# A helical minibinder for a ketoreductase surface

A binder at this site has to cover a broad patch of nonpolar side chains while finding hydrogen-bond partners for the backbone groups beside it. The target is the ketoreductase (KR) domain of highly reducing polyketide synthase 2 from Gibberella zeae, and the binder has 63 residues in three helices. All structures and binding effects described here are computed predictions, and none has been measured.

Target sequence: STYLVAGGSGGLGRAIIRWMADSGAKHLIIPSRSGAISEAASQLVAELTSHGVNIVAPKCDVSVREDVAVMLEECSHTMPPIKGCINAAMVLQDAIFQSNMTFQQWDLTIRSKVDTSKNLHELLPKDLDFSILLSSLAGVVGQMASANYAGGCAYQDALAKHRRMHGQSALSLDIGWMS

Starting binder: GKSLDELFAEYMEAVKRGESIEEIQRRNEEFVRGLIREARRKNLTREDVDSILARLIVEYFFN

Binder helix 3 lies against the target's helix around Trp19 and reaches strand residues Phe130, Ile132 and Leu134. Binder helices 1 and 2 meet the target strand running from Leu171 to Asp174. Substitutions always refer to the binder, and each round is compared with the parent sequence, the best design so far.

## The target's strands

Round 1 makes Met12Phe/Phe61Met, and predicted affinity is about unchanged, so the parent sequence stays. Binder Phe12 keeps target Leu171 but loses Leu173. Binder Met61 still touches target Phe130 and Ile132 and exchanges Leu171 for Ile86, suggesting that this patch accepts a flexible nonpolar chain in place of a ring.

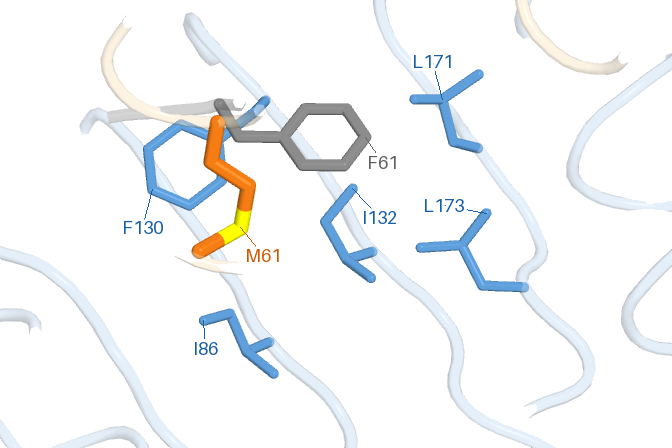
Phe61Met near target Ile86, Phe130 and Ile132, with the old side chain gray, the new one orange and target residues blue. These views use one predicted model apiece and draw its polar contacts as dashes; the text counts only contacts that most of the models share.

In round 2, Ser3Thr/Asn28His is computed to be unfavorable and is dropped. Binder position 3 has no lasting contact either way. Where binder Asn28 hydrogen-bonds to the backbone of target Asp174, His28 bonds to target Ser169 and Ala170. The binder shifts, and its Tyr11 also loses the Asp174 backbone, perhaps because the larger ring fits the original arrangement poorly.

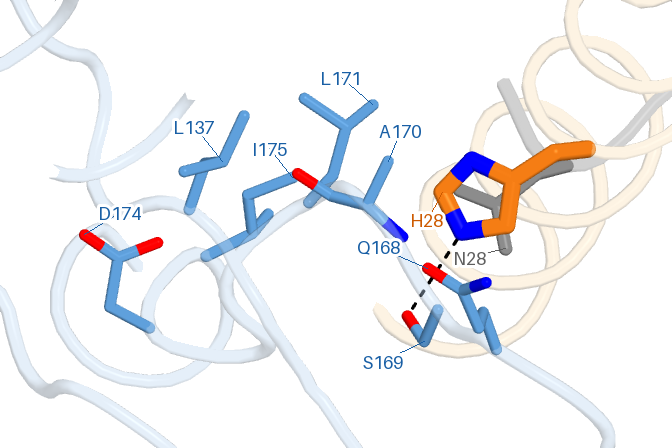
Asn28His with target Ser169, Ala170, Leu171 and Asp174.

Round 3 tries Asn28Tyr/Phe61Ala; predicted affinity falls, and neither is kept. Binder Tyr28 extends its backbone hydrogen bonding from target Asp174 to Ile175 and Gly176. Binder Ala61, however, retains only target Phe130, leaving Ile132 and Leu171. The lost nonpolar cover may outweigh the new bonds.

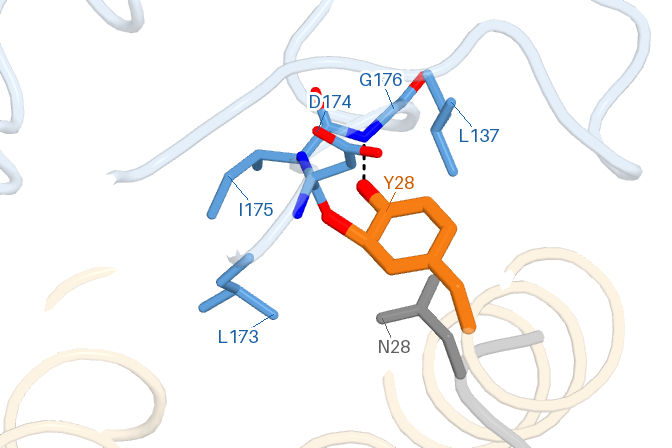
Asn28Tyr with target Leu137, Asp174, Ile175 and Gly176.

## Binder helix 3 and its surroundings

With Ala54Thr/Ile57Trp in round 4, predicted affinity is far lower, and the pair is discarded. In the parent sequence, Ala54 sits against target Ala15, Ile16 and Trp19, and Ile57 against target Leu134 and Leu173. The variant cannot be placed reliably, possibly because the added bulk crowds these close contacts.

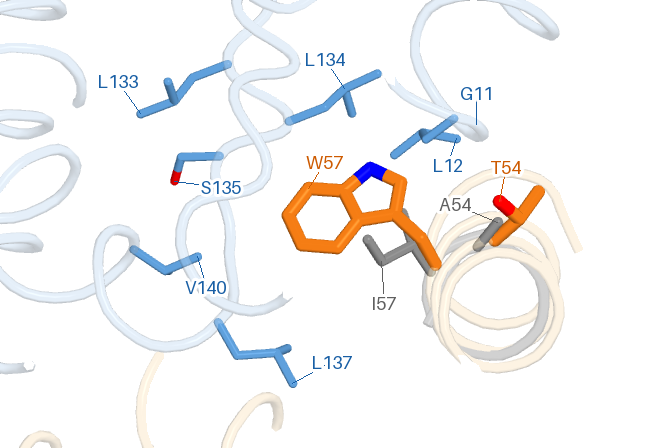
Ala54Thr/Ile57Trp near target Leu12, Leu134 and Leu137, with the old binder overlaid on the new pose.

Round 5, Glu29Gln/Arg40Phe/Arg46Asn, is strongly disfavored by the calculation and is set aside. Of the original residues, only Arg46 steadily engages the target, through a salt bridge to its Asp94. No dependable binding geometry emerges, and the old contacts do not establish why.

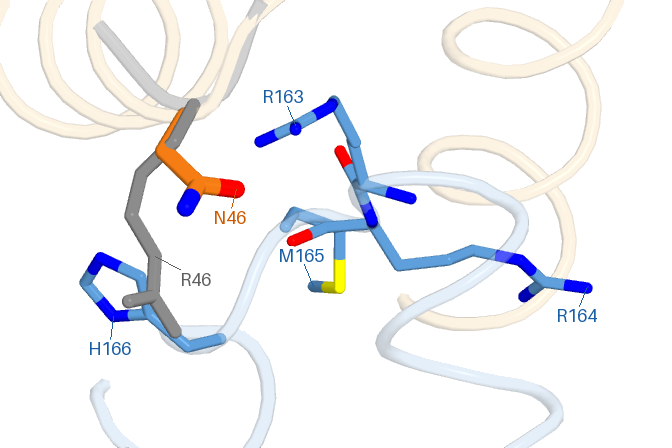
Arg46Asn near target Arg163 to His166, with the old binder overlaid on the new pose.

Round 6 introduces Ala54Leu/Arg55Met, which is predicted to be very harmful and is not kept. Both original residues touch target Trp19, while the variant's placement is uncertain. Enlarging binder position 54 is again a plausible cause, although Arg55Met may contribute.

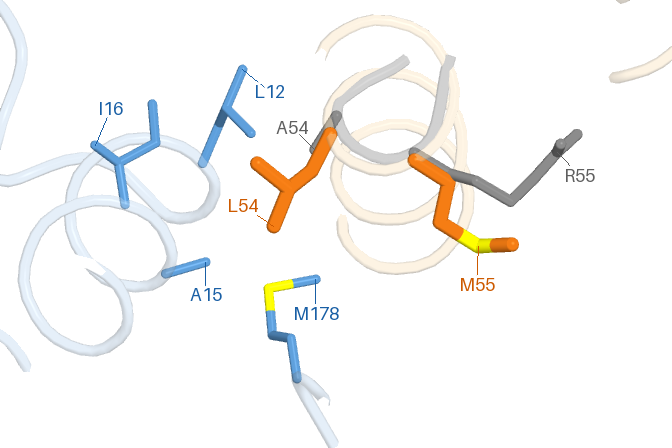
Ala54Leu/Arg55Met near target Leu12, Ala15 and Ile16, with the old binder overlaid on the new pose.

Round 7 makes Arg46Gln/Phe62Met, and predicted affinity rises; both enter the parent sequence. Binder Gln46 gives up the salt bridge and only grazes target Met178, so that bridge appears dispensable. Binder Met62 keeps target Tyr3, Met20 and Phe130 while releasing Ser23, Gly24 and Ala25. Methionine may settle more easily here, but the contacts offer no clear explanation.

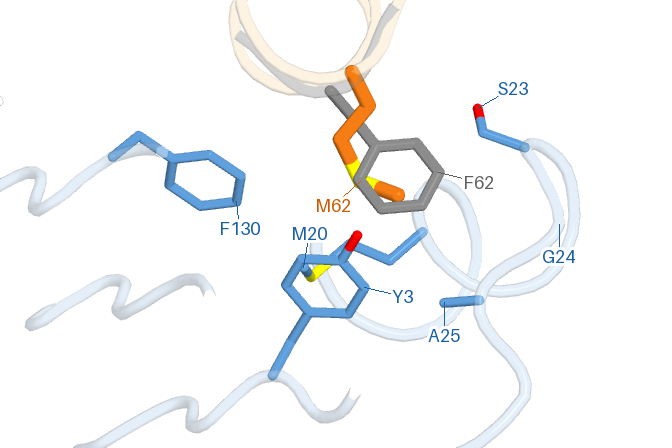
Phe62Met among target Tyr3, Met20, Ser23 and Phe130.

## The target helix and the strand edge

In round 8, Met12Leu/Ala54Tyr lowers predicted affinity sharply and is rejected. The original side chains face the target's Leu173 strand and Trp19 helix, respectively, and the new complex is too uncertain to interpret. Leucine is a mild replacement for methionine, so suspicion falls mainly on fitting tyrosine into an alanine's space.

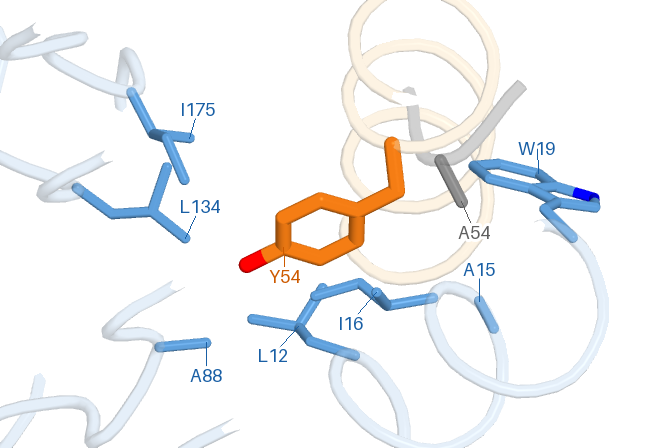
Ala54Tyr with target Leu12, Ala15, Ile16 and Trp19.

Round 9 tests Asn28His/Ser51Val. Predicted affinity is lower, and the parent sequence stands. This time binder His28 preserves the bond to the target Asp174 backbone. Binder Val51 loses serine's hydrogen bonds to target Trp19 and merely brushes Ala15, while binder Ala54 also parts from Trp19. A looser hold on that tryptophan may explain the decline.

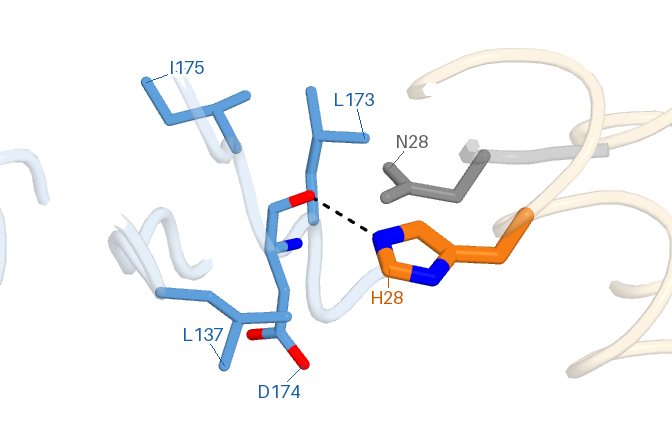
Asn28His with target Leu137, Leu173, Asp174 and Ile175.

Val15Ile/Ala54Gly, in round 10, is computed to be favorable and is carried forward. Binder Ile15 contacts target Leu171 as valine does. Binder Gly54 replaces alanine's packing with light contact to target Leu12, Ile16 and Trp19, and binder Val58 picks up target Ile16. Removing the methyl group may ease the fit between helices, though Ile15 could share the credit.

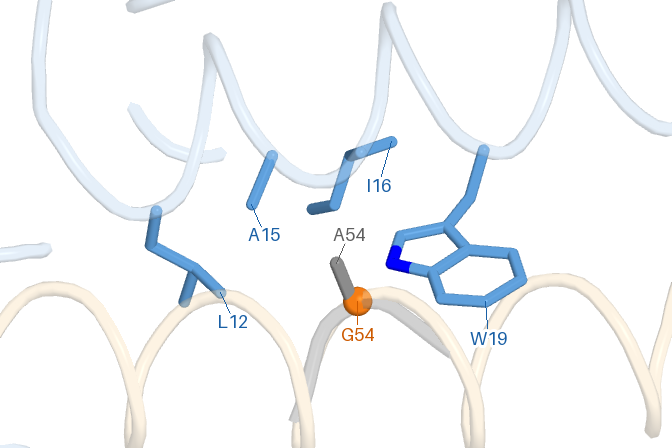
Ala54Gly facing target Leu12, Ala15, Ile16 and Trp19.

## Binder helix 1 and its neighbors

Round 11, Lys16Arg/Glu22Arg, is predicted to be harmless but no help, and is not adopted. Neither position holds a stable target contact before or after. Binder helix 2 acquires contacts with target Leu137 and Val140, without evident benefit.

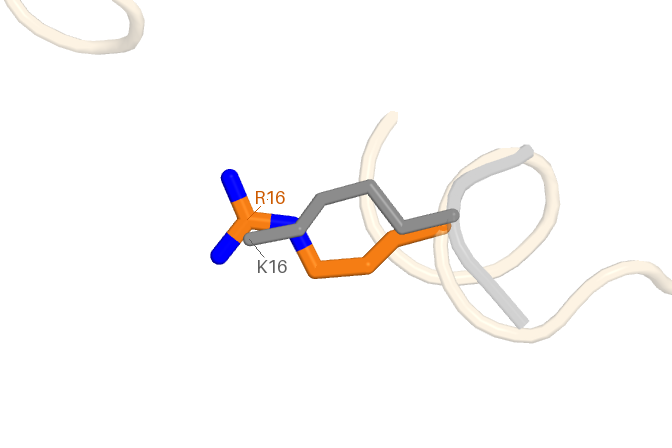
Lys16Arg, with no target residue near enough to draw.

Round 12 brings Phe8Leu/Val58Leu, and predicted affinity falls steeply; both are dropped. Binder Val58 nestles among target Ile16, Trp19 and Met20, where leucine may be too long. Binder Phe8 lacks a persistent target contact but could support the binder's own fold. Without a trustworthy model of the variant complex, either explanation remains open.

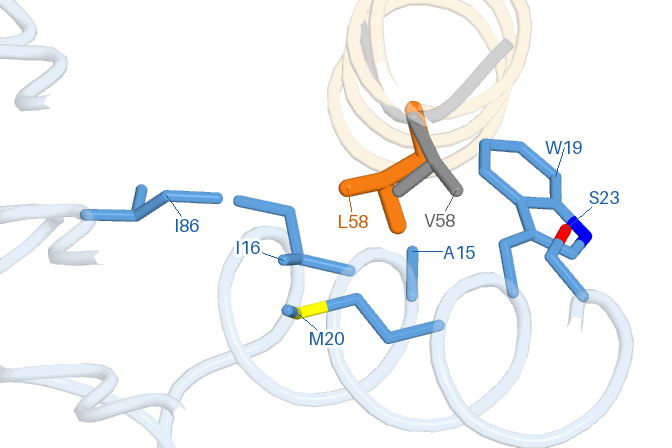
Val58Leu with target Ile16, Trp19 and Met20.

For round 13, Tyr11Asn/Phe61Tyr is computed to be highly unfavorable and is discarded. Binder Tyr11 normally touches target Leu173 and bonds to the Asp174 backbone, a reach that asparagine probably lacks. Binder Tyr61 adds a hydroxyl at a position facing nonpolar target Phe130, Ile132 and Leu171. Either could account for the poorly defined complex.

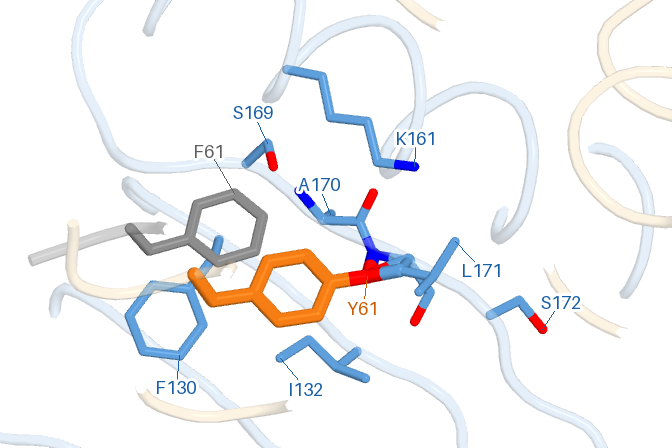
Phe61Tyr near target Phe130, Ile132 and Leu171, with the old binder overlaid on the new pose.

Round 14 makes Tyr11Asn/Met12Phe, and predicted affinity is again much lower, leaving the parent sequence as it is. Both original residues rest on target Leu173; the variant has no reliable placement. Since Met12Phe is tolerated in round 1, losing binder Tyr11 is the likelier cause.

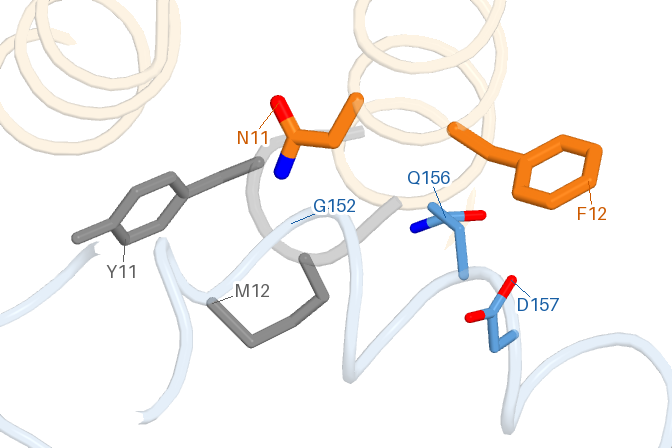
Tyr11Asn/Met12Phe near target Gly152, Gln156 and Asp157, with the old binder overlaid on the new pose.

## Target Asp174 and the adjoining loop

In round 15, Ile21Trp/Val32Leu leaves predicted affinity roughly level and is not retained. Binder Trp21 reaches target Asp157, where isoleucine has no steady partner. Binder Leu32 trades target Gly176 for Leu137, Ile175 and Met178. The extra nonpolar contact seems to bring no net advantage.

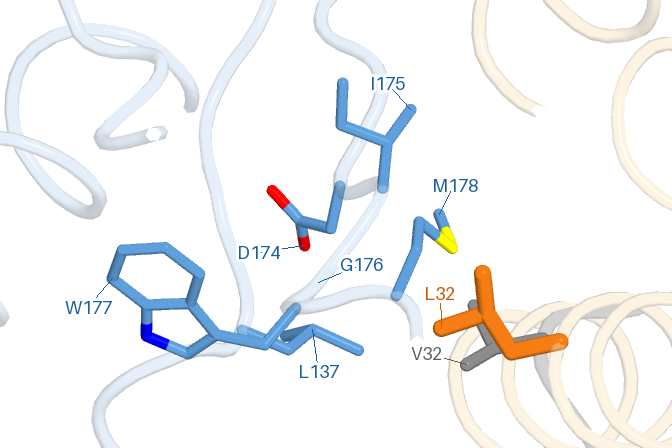
Val32Leu with target Leu137, Ile175, Gly176 and Met178.

Round 16 makes Ile15Lys/Val32Lys/Ser51Asp, which is strongly favored by the calculation and joins the parent sequence. Binder Lys15 leaves target Leu171 to hydrogen-bond with the backbone and side chain of Ser172. Binder Lys32 keeps target Gly176, adds Ile175 and forms a salt bridge with Asp174. Binder Asp51 preserves the hydrogen bonds to target Trp19 and also lies against it. Better polar pairing probably contributes, but the three effects cannot be separated.

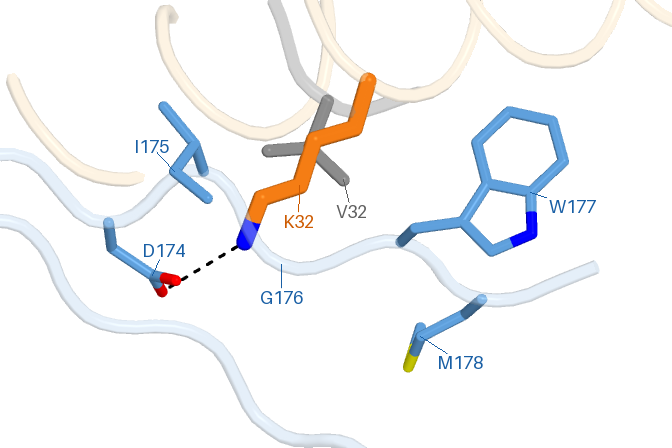
Val32Lys with target Asp174, Ile175 and Gly176.

## The whole interface

The best design comes from round 16, with predicted affinity far higher than at the start and a confidently modelled interface. Relative to the starting binder, it carries Val15Lys/Val32Lys/Arg46Gln/Ser51Asp/Ala54Gly/Phe62Met.

Final binder: GKSLDELFAEYMEAKKRGESIEEIQRRNEEFKRGLIREARRKNLTQEDVDDILGRLIVEYFMN

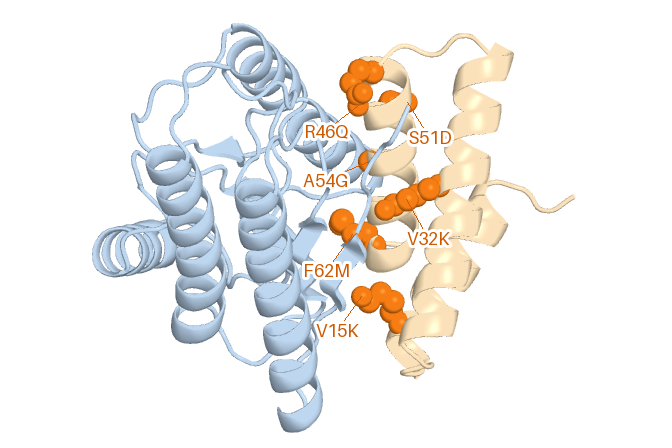
The final complex, with the target pale blue, the binder pale orange and side chains that differ from the start as orange spheres.

The predictions favor a close, mostly nonpolar fit along binder helix 3, although every preference here is inferred from combined substitutions. Binder Ile57 covers target Leu134, and binder Val58 fits among target Ile16, Trp19 and Met20. Binder positions 61 and 62 suit sizeable nonpolar side chains around target Phe130, here phenylalanine and methionine. Binder position 54 fares best as glycine, with alanine tolerated, and position 51 as a hydrogen-bond partner for target Trp19.

Along the strand edge, the predictions favor polar groups with the right reach: binder Tyr11 and Asn28 for the target Asp174 backbone, binder Lys32 for that residue's carboxylate, and binder Lys15 for target Ser172. They disfavor designs that enlarge binder positions 54, 57 or 58, shorten Tyr11, put a ring at 28, place valine at 51 or cut position 61 down to alanine.